Nanobody variants against a Chrysomelidae ACB domain-containing protein

The target, an ACB domain-containing protein from Chrysomelidae (possibly a single domain of it): MLFMGVYYQSEQEKKFKTACETARKLSKRTPNNEVIELYSLYKQATVGNINVAKPADEFARKKWEAWHSKRGVTVNKAKEQYVAKVKYLSGVYT

The starting nanobody, numbered sequentially along its chain: QVQLVESGGGLVQAGGSLRLSCAASGSINSYSVMGWYRQAPGKQRELVATIDNDGITKYADSVKGRFTISRDNAKNTVYLQMNSLKPEDTAVYYCRHALITFYGEADYWGQGTQVTVSS

Predicted structure:
């Protein structure tokens, strides 16, 4: 039912947007691999599957590899994982 | 927003040395790759060297053993020490600062600094 789906999506979207705002305040002590993990989930959650070829440029390749690592994770699942990871990191790194 | 300020370019004789600097203003609470590109007249811009937050470096083959990239995270500054300079190193050198954040990405370029190596 479209209205039921819209209600669930709206609630999940609120949690995701709140997590994005919390992420802006995450500690600078957060490890690089966790920054990259959150970025990868963010791209999967906001764009979906990566659909561009692997670039030759070293700067672009690192961003590409991070996003590519989440290929196949649904948008909804990526949002759930992002929310959970932000909650975890905000508790561990102050 | 990150702003990049380059310095250290100039004219030098072959065999000489120069040290380029690029200071970045703004937050360092992101994963970043800093580096240098160069563009000679009539040629495409090419990668010279990169360094990431963990200090992992990469160099173009043409500069290996002669150039050293380093960064000072406290000053948000990346350096390129250029030794044993050759006329072929003549180019405009551009600083680049690519960010990966918890919520996106950004890519910044400096305005460029001229390096001229005379024979």
């Amino acid at each position: 039912m479209l209205f039921m789906g819209v209600y669930y999506q709206s609630e999940q979207e609120k949690k995701f947007k709140t997590a994005c705002e919390t992420a802006r305040k995450l500690s600078k002590r957060t490890p690089n691999n966790e920054v990259i993990e959150l970025y990868s989930l963010y791209k999967q959650a906001t764009v979906g599957n990566i659909n561009v070829a692997k670039p030759a440029d070293e700067f672009a390749r690192k961003k590409w590899e991070a996003w590519h690592s989440k290929r196949g994770v649904t948008v909804n699942k990526a949002k759930e994982q992002y929310v959970a990871k932000v909650k975890y990191l905000s508790g561990v790194y102050t | 927003q990150v702003q990049l300020v380059e310095s250290g370019g100039g004219l030098v004789q072959a065999g000489g040395s120069l040290r380029l600097s690029c200071a970045a203003s703004g937050s360092i609470n992101s994963y970043s790759v800093m580096g240098w590109y160069r563009q000679a007249p009539g040629k495409q811009r090419e990668l010279v060297a990169t360094i990431d937050n963990d200090g992992i470096t990469k160099y173009a083959d043409s500069v290996k053993g002669r150039f050293t990239i380093s960064r000072d995270n406290a000053k948000n500054t990346v350096y390129l020490q250029m030794n044993s300079l050759k006329p072929e190193d003549t180019a405009v050198y551009y600083c680049r600062h690519a960010l990966i954040t918890f919520y996106g990405e950004a890519d910044y370029w400096g305005q460029g600094t001229q390096v001229t190596v005379s024979s």

All structures and binding outcomes here are computed predictions, with no experimental affinity measurements behind them.

The first candidate combined F102L and E105V in CDR3, and its predicted binding was greatly reduced. In the starting design, which served as the baseline, F102 lay against the target's A23, L26, T30, V35 and L38, with its backbone hydrogen-bonded to target Y82. E105 hydrogen-bonded to target Y39 and formed a salt bridge with target K63. The variant could not be placed reliably, and the loss cannot be assigned to either replacement.

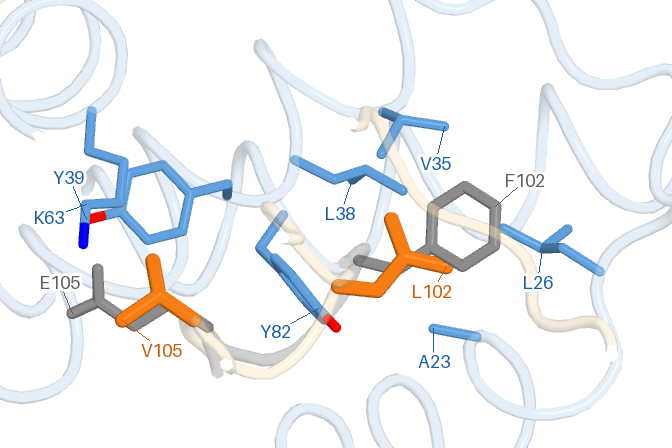
F102L and E105V near target A23, L26, V35, L38, Y39, K63 and Y82, with old side chains in gray, new ones in orange and target residues in blue. The close-ups each come from a single predicted structure, whose polar contacts are dashed; the description keeps to bonds found in a majority of the models.

K58R, in CDR2, was predicted to destabilize the complex. The lysine had formed a salt bridge with the target's E58, despite sitting near the like charge of target R61. Arginine still touched E58 but made no salt bridge, and the binder's Y37 and R96 lost their packing on target F59. Keeping the charge was apparently not enough, perhaps because the broader guanidinium group fitted less well. Lysine stayed.

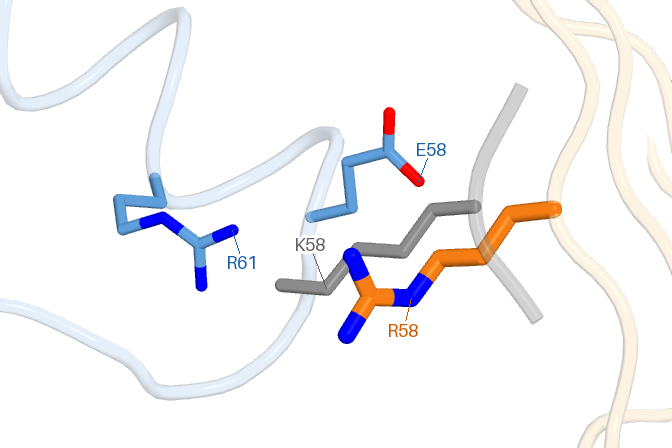
K58R beside target E58 and R61.

With S27T, D52N, F102L and Y103F together, predicted affinity was lower. In CDR1, T27 gained a hydrogen bond to target K28, while in CDR2, N52 lost the aspartate's marginal contact with target K62. F103 kept the tyrosine's contacts with target R24 and Y42 and added C20 and A23. L102, however, lost target T30 and the backbone bond to Y82. Poorer filling of that hydrophobic site is a plausible cause, though it was not isolated, and the set was dropped.

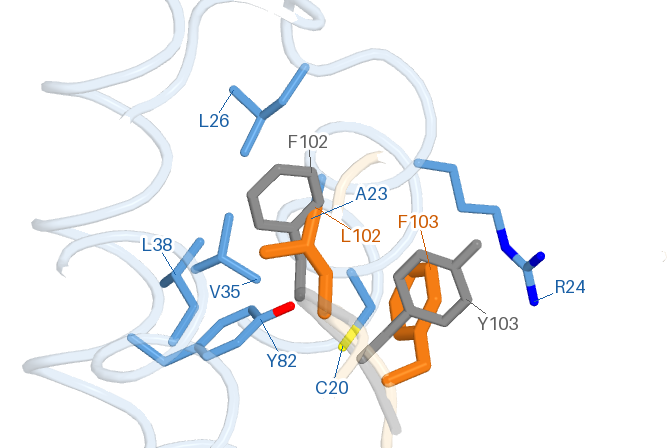
F102L and Y103F among target C20, A23, R24, L26, V35, L38 and Y82.

A98G, in CDR3, improved predicted binding. The alanine methyl had rested on the target's F59, which glycine only grazed. The binder's I100 now packed against that ring, while its Y37 and T50 ceased to. Removing the methyl may have let the loop settle more comfortably around F59. This candidate became the baseline.

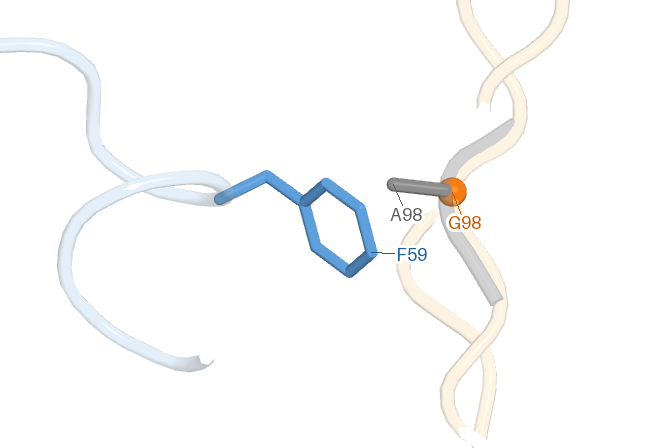
A98G next to target F59.

R96T, at the base of CDR3, was predicted to destabilize the complex severely. The arginine had made a salt bridge with target D57 and packed against target F59. Threonine is short and neutral and would be unlikely to do either job. No dependable binding mode emerged for it, and arginine was retained.

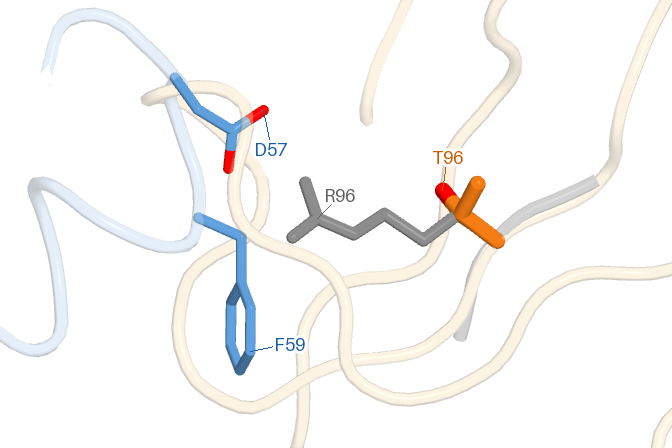
R96T, with the variant laid onto the earlier design's pose, beside target D57 and F59.

For G104M in CDR3, predicted affinity was much lower. The glycine had passed close to the target's Y39 and Y42 with only faint contact. The methionine variant had no reliable placement, so any explanation is an inference: there may be no room for a side chain here, or the loop may need a backbone conformation that glycine adopts most easily.

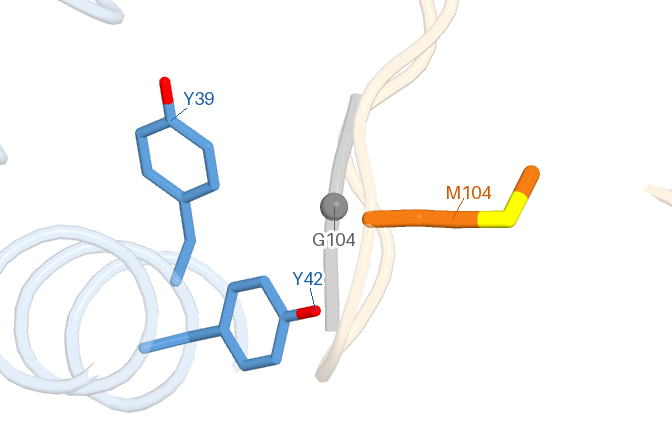
G104M near target Y39 and Y42.

G104L also left predicted binding greatly reduced, again without a trustworthy model of the complex. A branched hydrophobic side chain did no better than a flexible one beside the target's tyrosines. This suggested that the glycine's light contact did not signal a cavity waiting to be filled, and G104 remained.

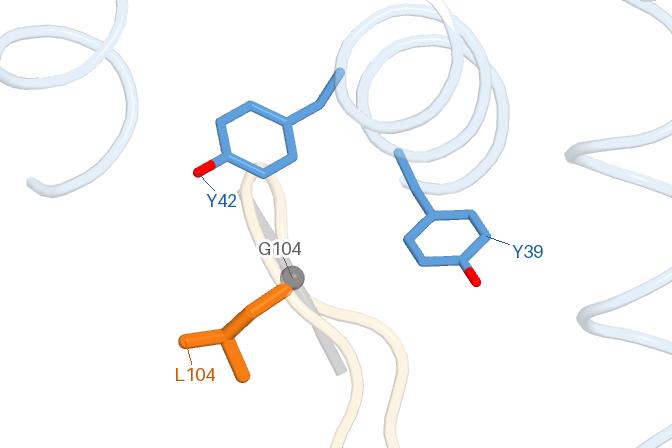
G104L near target Y39 and Y42.

Y103R, one position earlier, was predicted to destabilize the complex strongly. The tyrosine had packed on target R24 and Y42, and in this baseline its backbone also hydrogen-bonded to Y42. The variant's position on the target was uncertain, but an arginine here would bring positive charge close to R24, making repulsion a reasonable suspicion. It was not kept.

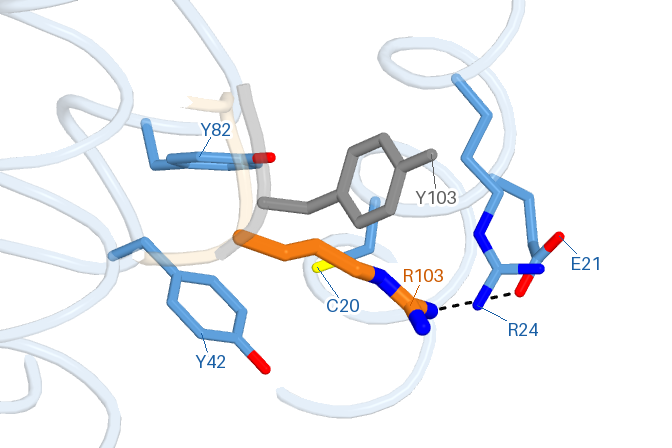
Y103R among target C20, E21, R24, Y42 and Y82.

The CDR3 replacement E105S gave higher predicted affinity. The glutamate had hydrogen-bonded to target Y39 and, in this baseline, formed salt bridges with both target K43 and K63. Serine gave those up but still packed on Y39 and K63 and hydrogen-bonded to K63. Elsewhere, the binder's I100 gained target K62, while hydrogen bonds from its Y37 to target D57 and from its Y103 backbone to target Y42 disappeared. The contacts do not readily explain the gain, although a small neutral hydroxyl may be cheaper to bury than a carboxylate. S105 entered the baseline.

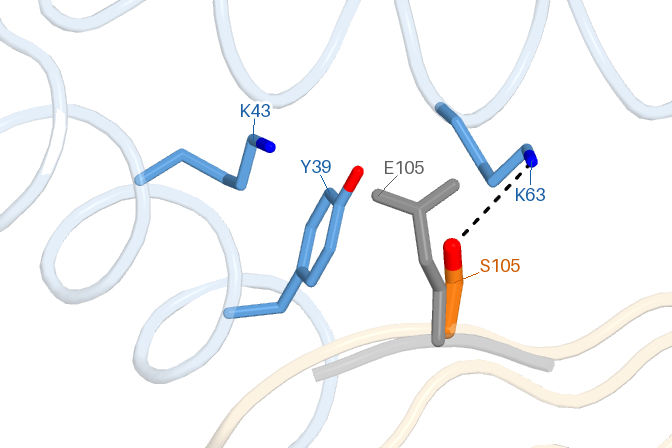
E105S beside target Y39, K43 and K63.

Y31R, in CDR1, sharply reduced predicted binding. The tyrosine had packed against the target's N32, I36 and K62, and the arginine variant found no convincing binding mode. An aromatic ring suits the isoleucine and the aliphatic stem of the lysine, whereas arginine would probably cover them less well and add positive charge near K62. Tyrosine stayed.

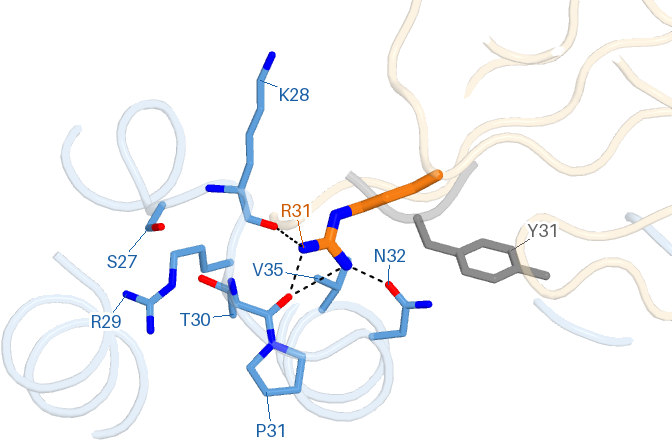
Y31R alongside target residues S27 through N32 and V35.

A candidate carrying S27E, N53S, G104M and D107Y had much lower predicted affinity. E27 made no lasting contact, and S53 in CDR2 lost the asparagine's hydrogen bond to target N32. In CDR3, M104 only brushed target Y39, and Y107 packed on target F59 as the aspartate had. The binder's D54 gained packing on target N32, while its I100 lost target K62. G104M had already been damaging alone and could account for the result, so the rejection says little about its companions.

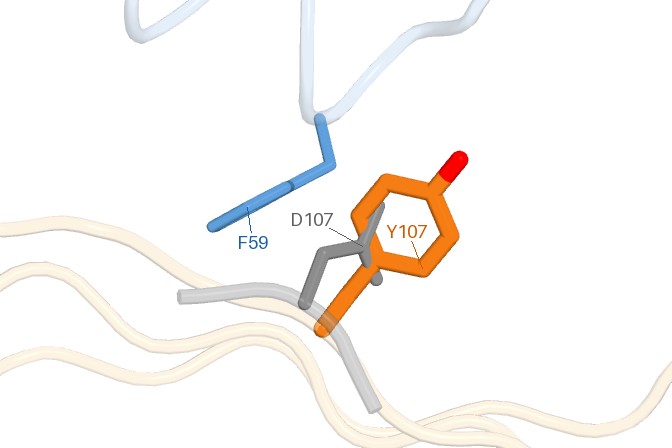
D107Y beside target F59.

S30D, G98V, L99V and F102Y were together predicted to destabilize the complex heavily. In the baseline, S30 of CDR1 had skimmed target V35, G98 and L99 had skimmed target F59, and F102 had occupied its hydrophobic site. The new contacts could not be modelled with confidence. Valine might crowd F59, and the tyrosine hydroxyl might be awkward to bury, but the effects cannot be separated. None was carried forward.

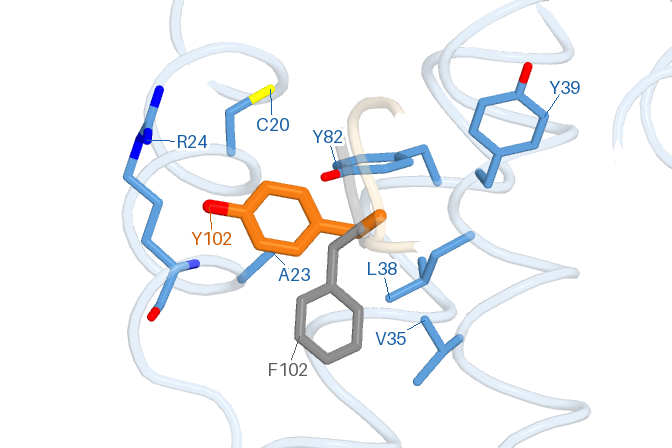
F102Y among target C20, A23, R24, V35, L38, Y39 and Y82.

With G98S alone, predicted binding was greatly reduced. Serine packed on target F59, and the binder's Y31 gained contacts with target V35 and F59, but its I100 lost target K62 and its D107 lost F59. Together with the alanine result, and consistent with the valine-containing candidate, this suggested that even a small side chain at 98 disturbs the way the loop surrounds F59. Glycine was retained.

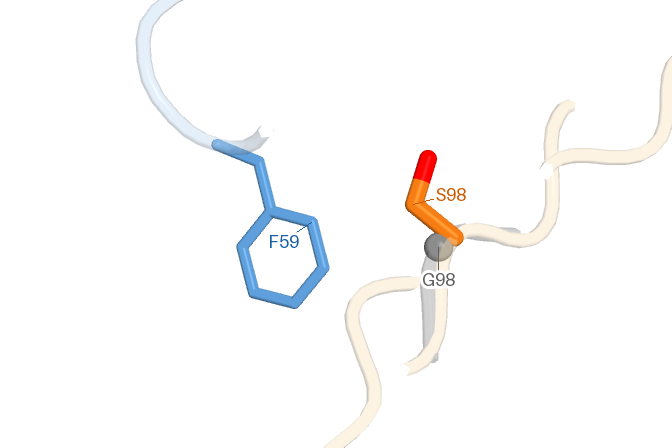
G98S next to target F59.

The CDR3 pair L99I and Y103D was predicted to stabilize the complex. Isoleucine, like leucine, hardly reached target F59. Aspartate kept the packing on target Y42 and turned the contact with target R24 into a salt bridge. The binder's F102 shifted toward R24 and away from target L26, T30 and V35. Charge complementarity is an attractive explanation, given the opposite outcome with arginine at 103, but a contribution from I99 cannot be excluded. Both joined the baseline.

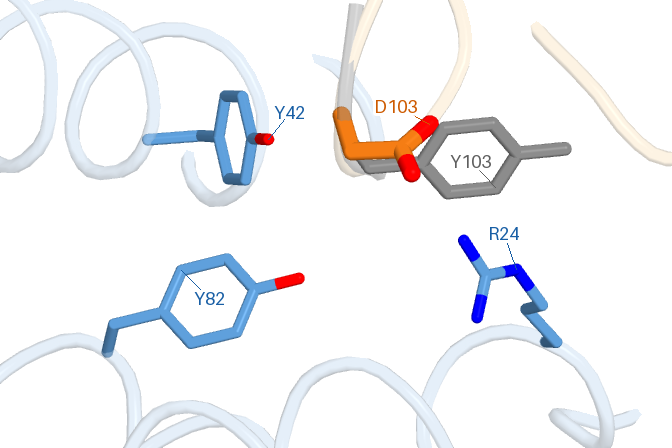
Y103D beside target R24, Y42 and Y82.

N29S, S30G, S32L and V33L, all in CDR1, raised predicted affinity. S29 lost the asparagine's hydrogen bond to the backbone of target S27 and most of its contact with target K28. G30 remained at the edge of target N32 and V35, L32 made no persistent contact, and L33 packed on target F59 as valine had. Elsewhere, the binder's D54 gained packing on target N32 and its R96 on F59, while its I100 lost target K62. These contacts offer no clear cause, so the gain belongs to the set, which became the baseline. In this model, F102 again touched target L26, T30 and V35, and D103 lacked the salt bridge to target R24, so that pairing should be treated cautiously.

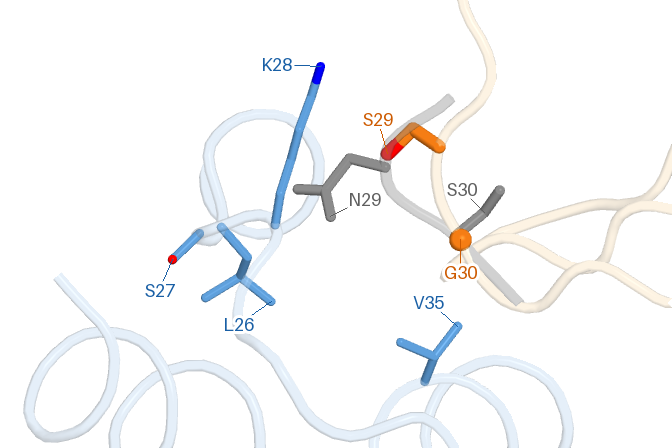
N29S and S30G near target L26, S27, K28 and V35.

G30Y reduced predicted binding. The tyrosine did far more locally than glycine, hydrogen-bonding to the backbone of target S27, K28 and T30 and packing on target T30, N32 and V35. The binder's L32 also reached target I36 and F59. Its Y31, though, lost its packing on target N32, I36 and K62, gaining only a backbone hydrogen bond to N32. The new ring seems to have displaced a more valuable neighbor, and glycine stayed.

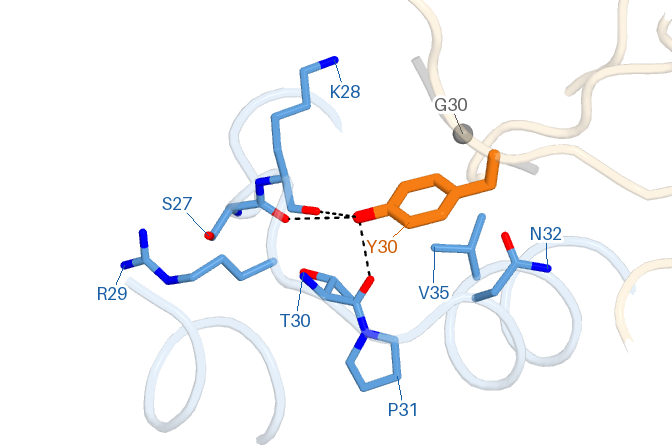
G30Y alongside target residues S27 through N32 and V35.

For N53D, T101V, F102I and D103P together, predicted affinity was far lower. D53 exchanged a hydrogen bond to target N32 for packing on target I36, and V101 lost the threonine's light touch on target V35 and Y39. I102 held only target A23 and V35, while P103 packed on target R24 and Y42. The binder's D52 gained a salt bridge to target K62, but its Y31 lost target I36 and K62, and its D54 lost a hydrogen bond to target N32. Both CDR3 packing and the CDR2 hydrogen bonds had eroded, with no single cause identifiable, and the baseline stood.

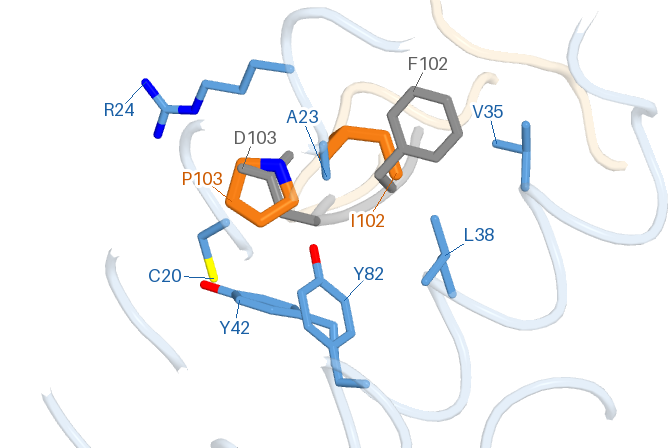
F102I and D103P among target C20, A23, R24, V35, L38, Y42 and Y82.

D54Q, T101S, F102W and D103F in combination were predicted to destabilize the complex. Q54 lost the aspartate's hold on target N32, while S101 and F103 made much the same contacts as their predecessors. W102 reached target C20 and R24 and hydrogen-bonded to the backbone of target A23 and, through its own backbone, to Y82, but it left L26, T30 and V35. The larger ring thus sat differently, although the changes at 54 and 103 could equally explain the decline. The set was discarded.

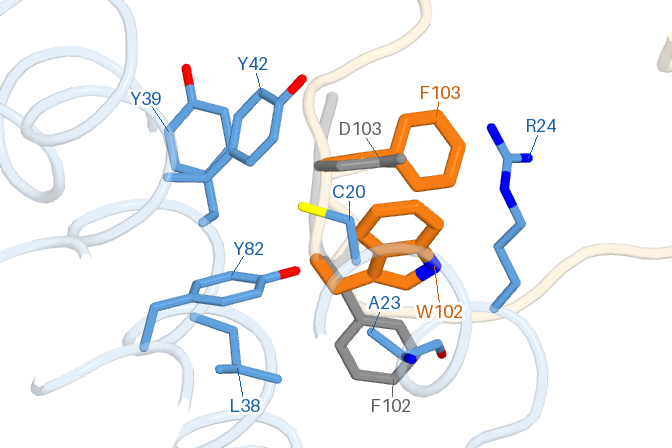
F102W and D103F among target C20, A23, R24, L38, Y39, Y42 and Y82.

Pairing F102L with S105E greatly reduced predicted binding. Leucine lost target T30 and L38. Glutamate hydrogen-bonded to target Y39 and packed on Y39 and K63, but gave up the serine's hydrogen bond to K63 without forming a salt bridge. The binder's Y31 lost target I36 and K62, and its D54 lost the bond to target N32. New packing by its L32 and Y37 evidently did not compensate. Either replacement could have contributed, and neither was kept.

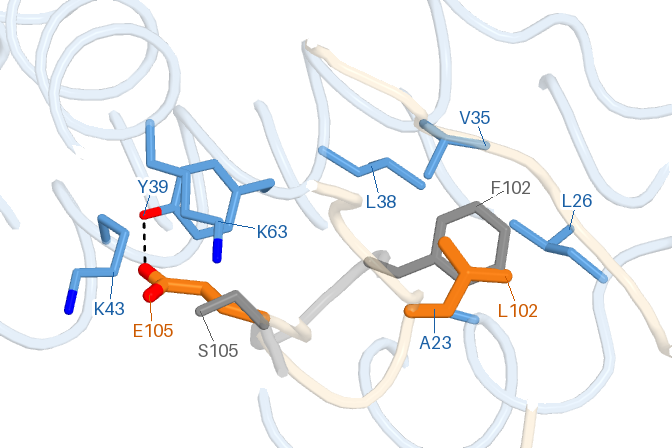
F102L and S105E near target A23, L26, V35, L38, Y39, K43 and K63.

The best design was therefore the baseline carrying N29S, S30G, S32L, V33L, A98G, L99I, Y103D and E105S. Its predicted affinity was much higher than that of the starting nanobody, and its interface was modelled with confidence.

Its sequence: QVQLVESGGGLVQAGGSLRLSCAASGSISGYLLMGWYRQAPGKQRELVATIDNDGITKYADSVKGRFTISRDNAKNTVYLQMNSLKPEDTAVYYCRHGIITFDGSADYWGQGTQVTVSS

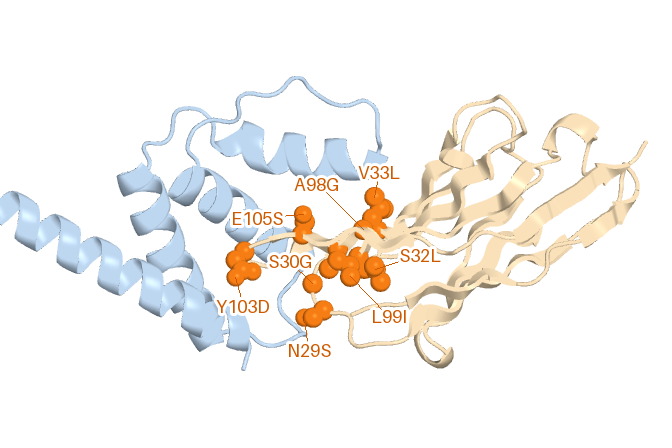
The whole final complex, with the target in pale blue, the binder in pale orange and side chains that differ from the start as orange spheres.

For this target, the predictions favor a binder whose CDR3 places phenylalanine at 102 against target A23, L26, T30, V35 and L38. Every candidate with leucine, isoleucine, tyrosine or tryptophan there fared worse, although each carried other replacements. Target F59 is a second focus, surrounded by the binder's L33, R96, I100 and D107, with I100 also reaching target Y39 and K63. Arginine at 96 and lysine at 58 are preferred for their salt bridges to target D57 and E58, respectively. Aromatic Y31 should stay against target N32, I36 and K62, and the polar N53 and D54 supply hydrogen bonds to target N32.

Around these anchors, the predictions favor small side chains: glycine at 98 and 104, serine at 105 beside target K63, and aspartate at 103, introduced together with I99, near target Y42 and R24. They argue against arginine at binder positions 31 and 103, near basic target residues, and against adding side chains at 98 or 104 or a large ring at 30, since extra contacts can come at the expense of those that hold the loops in place.